Substitutions in a nanobody against a DUF4258 protein

The target is a DUF4258 domain-containing protein from Chloroflexota.

Target sequence: MSLRDIQERIQTNNYCLTRHALEECRARQIRLQDVKDAVSNGKVIETHVDDWGFDCFLVAGERFKGDVIHVACKIVEDVLQINMVYYPHPHLWEIDRKRKKR

Starting nanobody, numbered sequentially along the chain: QVQLVESGGGLVQAGGSLRLSCVVSGSVSGNISVGWYRQAPGKQRELVAAIDSDGTTGYVDSVKGRFTISKDNAKKTVYLQMNSLKPEDTADYFCNLKAMGIRIIDVWGQGTQVTVSS

Predicted complex (target, then binder):
């Protein structure tokens, strides 16, 4: 399983987001297109085998230059399942957001 | 299985200093981020300082220059040095640990009270 296989499923719309991933995107104003862009330009930085034997991947990619997000995903029955989307530095991100609201 | 225990709170006069500790127990791996939050009575809990796994720190403007967050990886402890304390710093202080990765851990401590008298 390679980054190419993950990116192909994004390009062919053969993917889904879990409820948790959708909620996290909404909370952080991450659009679905941002996730697709990040996976399309990203790289796999971590792999893991879950309790059910599925290969899980962590893709680090940019929404736009300098704005990195992480996308946790796995392939289940030939569909790319996106389980989580987050900013890799959550507390620093929260501080920066507060600073901009001033 | 990850637990956080805060300590170091107490009663101090304005202008004084306190050092809070957040001891991390249990196994945690991944991209670890720790934040110190505070909550005064009737107010929302607010993040005041943060430190990431690479040592990068951040502060909200109200504490910048007065508070310093640091860590000791060997002791698995995160510190908040609070100097030039003001009555408006009076609050319950909490540490929060987030371990980001394929499996996310998000754990809070029970808090430690800081009271700054005028």
């Amino acid at each position: 399983m390679s980054l190419r296989d993950i990116q192909e499923r994004i390009q062919t719309n053969n993917y889904c987001l879990t409820r948790h991933a959708l909620e996290e995107c909404r909370a952080r104003q991450i659009r679905l297109q941002d996730v697709k862009d990040a996976v399309s330009n990203g790289k796999v930085i971590e792999t893991h085998v879950d309790d059910w034997g599925f290969d899980c991947f962590l893709v680090a990619g940019e929404r736009f230059k300098g704005d990195v997000i992480h996308v946790a995903c796995k392939i289940v029955e030939d569909v790319l399942q996106i389980n989580m989307v987050y900013y890799p530095h959550p507390h620093l991100w929260e501080i920066d957001r507060k600073r901009k609201k001033r | 299985q990850v637990q956080l225990v805060e300590s170091g709170g107490g009663l101090v006069q304005a202008g004084g200093s306190l050092r809070l500790s957040c001891v991390v127990s249990g196994s945690v791996s991944g991209n670890i981020s720790v934040g110190w939050y505070r909550q005064a009575p009737g107010k929302q809990r607010e993040l005041v300082a943060a430190i990431d796994s690479d040592g990068t720190t951040g502060y909200v403007d109200s504490v910048k220059g007065r508070f310093t967050i640091s860590k000791d990886n060997a002791k698995k402890t995160v510190y908040l040095q609070m100097n030039s304390l003001k009555p408006e710093d009076t609050a319950d202080y909490f540490c929060n640990l987030k371990a980001m990765g394929i499996r996310i851990i998000d754990v809070w401590g029970q808090g430690t009270q800081v009271t700054v008298s005028s």

All structures and effects here come from computation, not from experiment.

Problem: What is Asp54Glu + Ile102Pro likely to do to binding?

Solution: Likely diminish it greatly. The variant cannot be placed reliably on the target. The binder's Asp54 makes no lasting contact, but its Ile102, in CDR3, lies against target Glu46, Thr47, His48, Cys56, Phe57 and Leu58. Proline's short, rigid ring may fit that strand surface poorly.

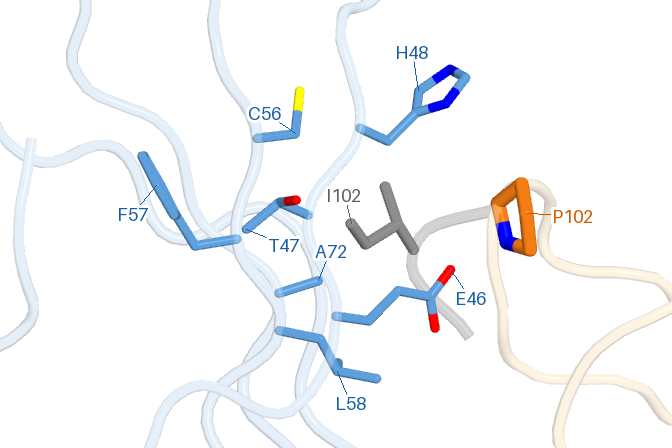
Ile102Pro overlaid on the earlier pose near target His48, Cys56 and Phe57, with the old side chain gray, the new orange and target residues blue. Only one of the repeated predictions is pictured each time, with dashes for its possible hydrogen bonds; the text goes by what most predictions agree on, which may be fewer bonds.

Problem: Is predicted binding worse or better with Ser33His + Gly35Ser?

Solution: Worse. In CDR1, histidine keeps Ser33's contact with target Pro90 but loses its hydrogen bond to target His91. Ser35 gives up glycine's faint touch on His91, and binder Asn31 loses its hydrogen bond to the target's Pro88 backbone.

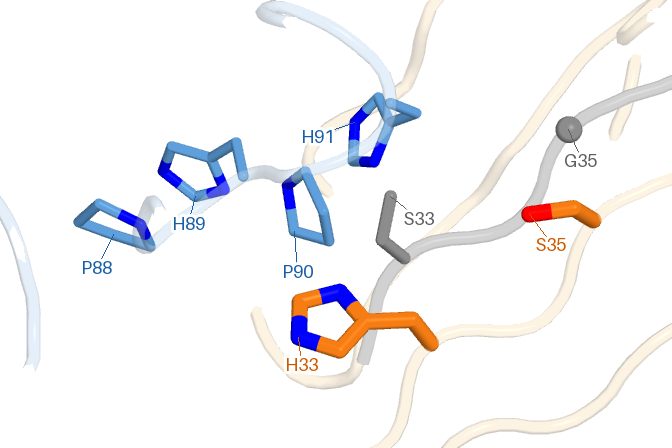
Ser33His + Gly35Ser beside target Pro88, Pro90 and His91.

Problem: Would Ser33Pro + Gly58Ile be expected to help or hurt the interaction?

Solution: Hurt, badly, and no dependable complex emerges. Proline lacks Ser33's hydroxyl for bonding to target His91. Gly58, in CDR2, only grazes target Leu92 and Ile95, where isoleucine may not have room.

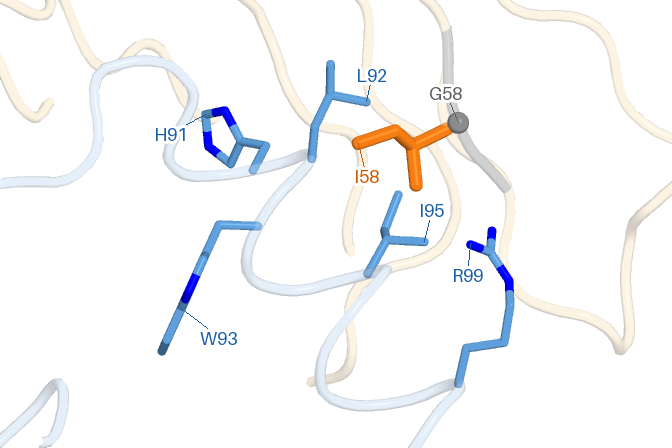
Gly58Ile overlaid on the earlier pose near target Leu92 and Ile95.

Problem: Which direction does predicted binding move with Gly58Lys + Arg103Ala?

Solution: Sharply downward, with the binder's placement uncertain. Its Arg103, in CDR3, has no stable target contact to lose. Suspicion therefore falls on position 58, where lysine, like isoleucine, may crowd target Leu92 and Ile95.

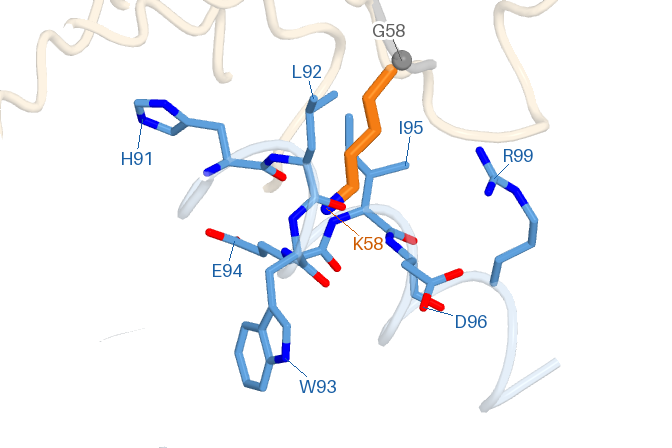
Gly58Lys overlaid on the earlier pose near target Leu92, Ile95 and Arg99.

Problem: Judge the Gly35His + Asn96Thr variant: does modelled binding drop?

Solution: Yes, steeply, leaving no trustworthy pose. The binder's Asn96, in CDR3, hydrogen-bonds to target His91, which Gly35 just brushes. Threonine may be too short for that bond, and histidine too bulky for the neighboring space.

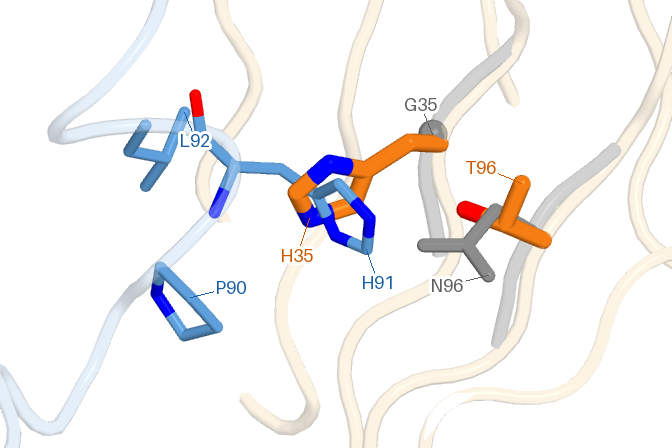
Gly35His + Asn96Thr overlaid on the earlier pose around target His91.

Problem: Is the Ala50Ile + Arg103Asn version predicted to bind better than the best design so far?

Solution: No, it is a much poorer binder in the model. In CDR2, isoleucine extends Ala50's contact with target His91 to Leu92, and binder Asn103 skims target His48. However, binder Ser33 loses touch with target Pro90, so the added bulk may displace its neighbors.

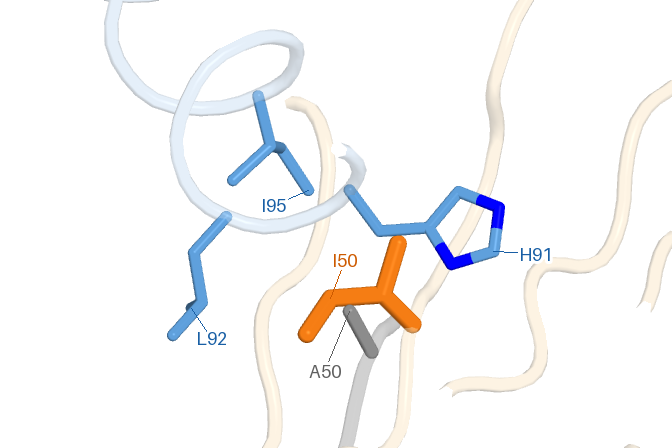
Ala50Ile beside target His91, Leu92 and Ile95.

Problem: What is Val34Phe + Arg103Lys likely to do to binding?

Solution: Likely enhance it, and both substitutions are carried forward. Their own contacts do not explain why: CDR1 position 34 still only grazes target His91, and position 103 still has no lasting partner. Binder Ala50 now reaches target Leu92, perhaps because phenylalanine subtly reshapes the nanobody.

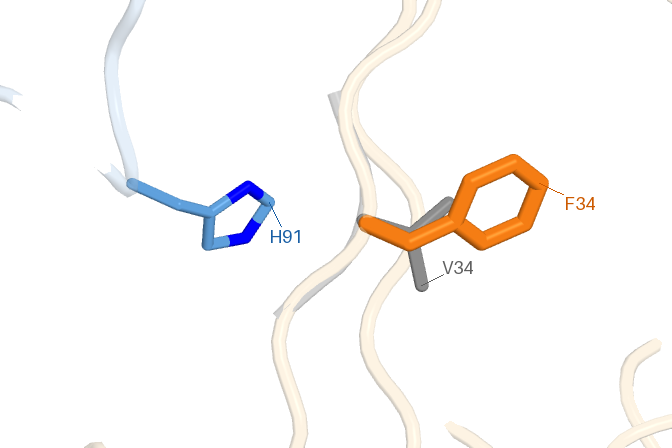
Val34Phe near target His91.

Problem: Is predicted binding worse or better with Gly35Ser + Asn96Leu?

Solution: Far worse, and the complex is poorly defined. Leucine is close to asparagine in size but cannot make its hydrogen bond to target His91. Serine also adds bulk where the binder's Gly35 approaches that histidine.

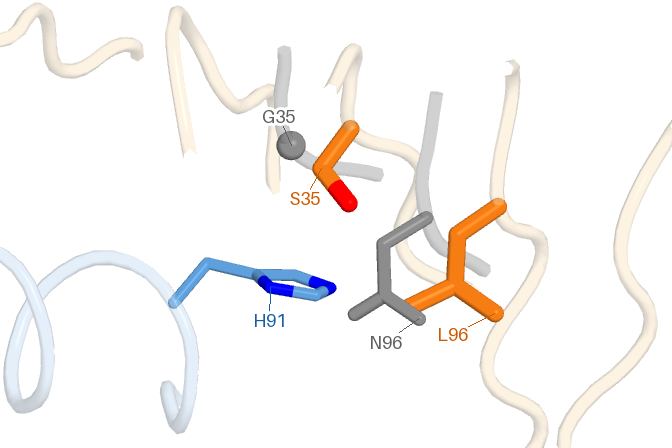
Gly35Ser + Asn96Leu around target His91.

Problem: Would Lys98Asn + Gly101His be expected to help or hurt the interaction?

Solution: Hurt severely, with no credible docking. In CDR3, the binder's Lys98 rests on target Pro90 and His91, and Gly101's backbone hydrogen-bonds to target Tyr86. Asparagine lacks lysine's reach, while histidine may disfavor a loop shape that glycine allows.

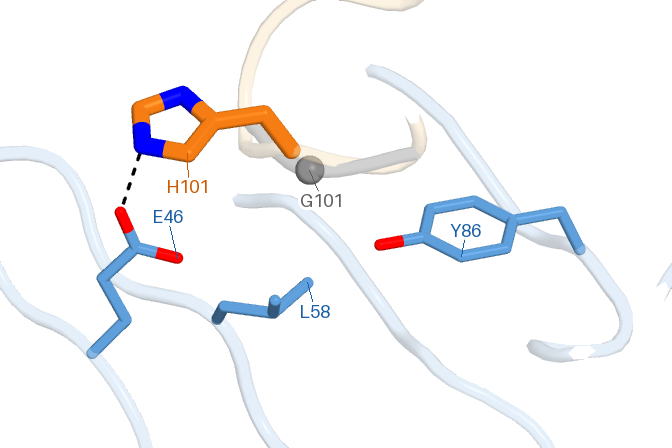
Gly101His near target Glu46, Leu58 and Tyr86.

Problem: Which direction does predicted binding move with Ile102Phe + Ile104Arg?

Solution: Downward. Phenylalanine covers much the same patch as Ile102, exchanging target Glu46 for His48. Further along CDR3, arginine trades Ile104's contacts with target Met84 and Tyr86 for a salt bridge to target Glu24, but also approaches the positive target Arg28. Repulsion and lost hydrophobic contact may outweigh the bridge. Binder Asn31 also loses its bond to target Pro88.

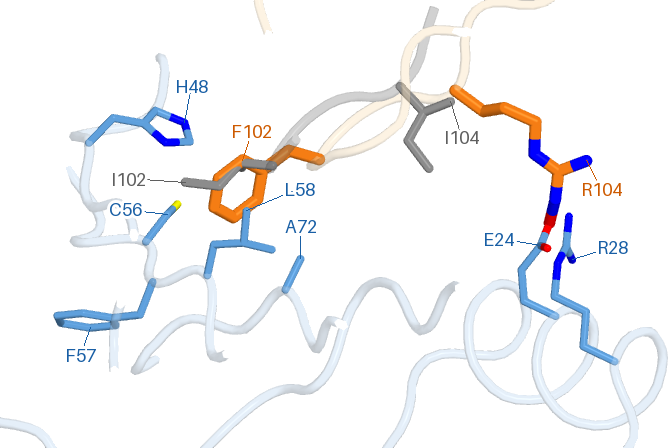
Ile102Phe + Ile104Arg with target Glu24, Arg28, His48 and Phe57.

Problem: Judge the Gly35Ser + Asn96Phe variant: does modelled binding drop?

Solution: Yes, it plunges, and the binder finds no convincing position. Phenylalanine cannot supply Asn96's hydrogen bond to target His91. Every replacement at 96 accompanies one at 35, however, so the blame cannot be divided.

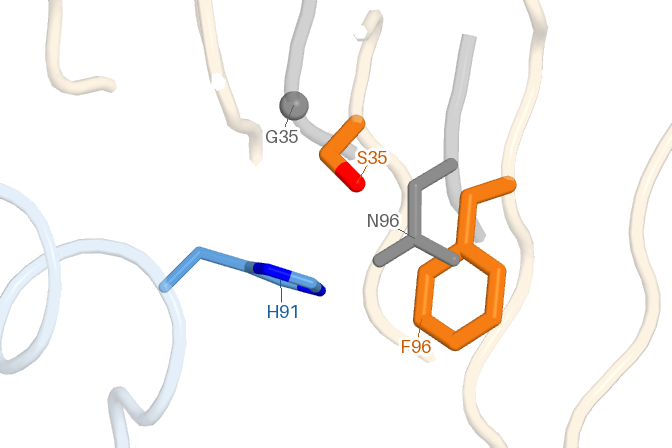
Gly35Ser + Asn96Phe around target His91.

Problem: Is the Asn31Phe + Met100Ile version predicted to outdo the best design so far?

Solution: No, it fares far worse and yields no reliable complex. In CDR1, phenylalanine removes the amide that bonds to the target's Pro88 backbone. In CDR3, branched isoleucine may not follow flexible Met100 across target Tyr86 and Pro90.

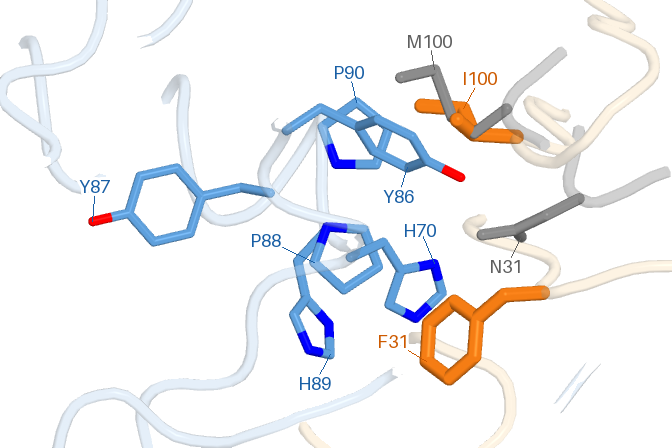
Asn31Phe + Met100Ile beside target Tyr86, Pro88 and Pro90.

Problem: What is Met100Tyr + Ile104Leu likely to do to binding?

Solution: Likely diminish it. Tyrosine keeps Met100's contacts with target Tyr86 and Pro90, while Leu104 holds target Met84 but loses Tyr86. Hydrogen bonds from binder Asn31 to target Pro88 and from binder Leu47's backbone to target Lys98 also vanish, suggesting a wider shift in fit.

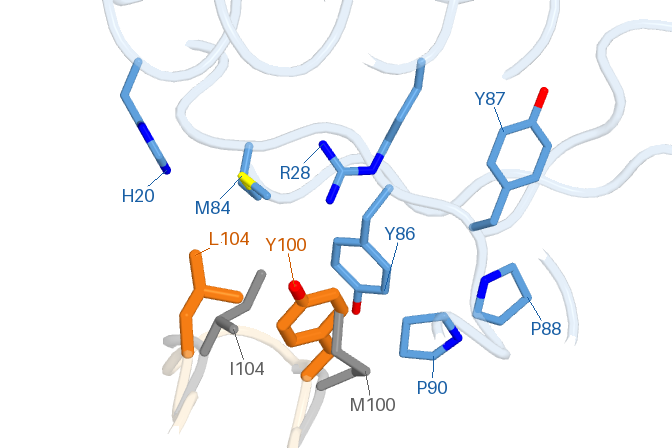
Met100Tyr + Ile104Leu beside target Met84, Tyr86 and Pro90.

Problem: Is predicted binding worse or better with Phe34Tyr + Ile102Trp?

Solution: Better, and this becomes the best design so far. Binder Tyr34 still only brushes target His91. Tryptophan keeps target Cys56, leaves Glu46, Phe57 and Leu58, and spreads onto His48, Ala72, Cys73, Lys74 and Asn83. Its broad ring plausibly suits these strands, though Tyr34 may contribute too. The gain comes despite binder Gly101 and Ile104 losing target Tyr86, and binder Ala50 losing target Leu92.

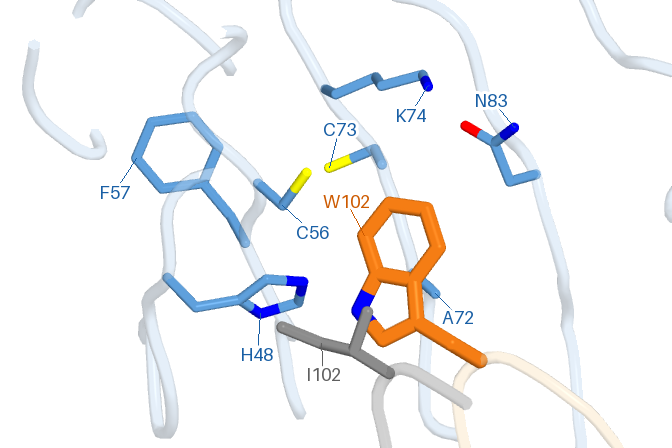
Ile102Trp with target His48, Cys56, Ala72, Cys73, Lys74 and Asn83.

Problem: Would Ser33Gly + Asp52Leu be expected to help or hurt the interaction?

Solution: Hurt considerably. Glycine loses Ser33's contact with target Pro90 and its hydrogen bond to His91. In CDR2, leucine keeps Asp52's contact with target Leu92 and adds His89, while binder Trp102 gains a hydrogen bond to the target's Phe57 backbone. These additions apparently do not compensate.

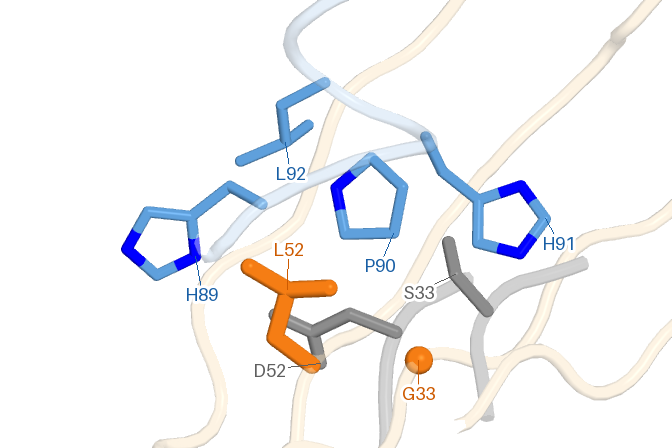
Ser33Gly + Asp52Leu beside target His89, Pro90, His91 and Leu92.

Problem: Which direction does predicted binding move with Ser33Thr + Met100Leu?

Solution: Far downward. Threonine preserves the hydrogen bond to target His91 but loses Pro90. Leucine keeps Met100's partners, target Tyr86 and Pro90, and binder Tyr34 gains a backbone hydrogen bond to His91. The contacts hardly explain so large a fall.

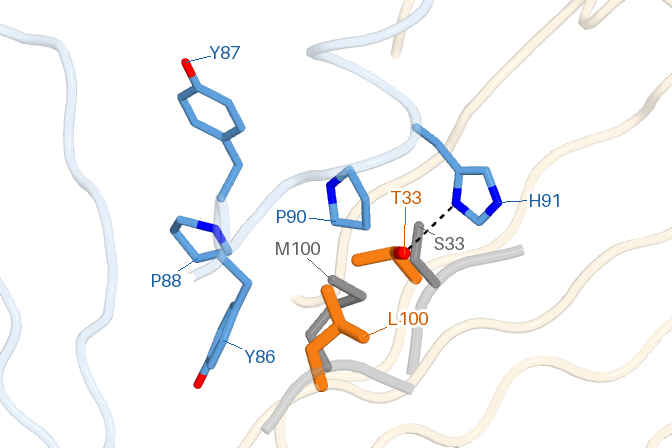
Ser33Thr + Met100Leu beside target Tyr86, Pro90 and His91.

The best design overall carries Val34Tyr + Ile102Trp + Arg103Lys. It is predicted to bind better than the starting nanobody, with moderate confidence in its interface.

Final sequence: QVQLVESGGGLVQAGGSLRLSCVVSGSVSGNISYGWYRQAPGKQRELVAAIDSDGTTGYVDSVKGRFTISKDNAKKTVYLQMNSLKPEDTADYFCNLKAMGWKIIDVWGQGTQVTVSS

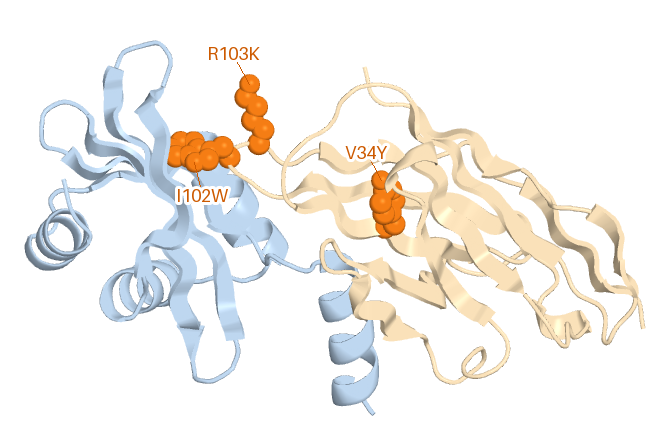
The final complex, target pale blue and binder pale orange, with side chains that differ from the start as orange spheres.

The predictions favor a close, polar fit around target His91, with hydrogen bonds from binder Ser33 and Asn96, small residues at 35, 50 and 58, and long side chains from Lys98 and Met100 over target Pro90. The binder's framework joins in: Tyr37 hydrogen-bonds to target Glu94, and Leu47 rests on His91, Glu94 and Ile95.

On the target's strands, they favor tryptophan at binder position 102 and hydrophobic isoleucine at 104, against target Met84. An aromatic residue at 34 features in both improvements, with little direct contact.

They argue against replacing Ser33, crowding target His91 or Leu92, putting proline at 102, or bringing positive charge near target Arg28. Since substitutions come in pairs throughout, each single-position preference remains an inference.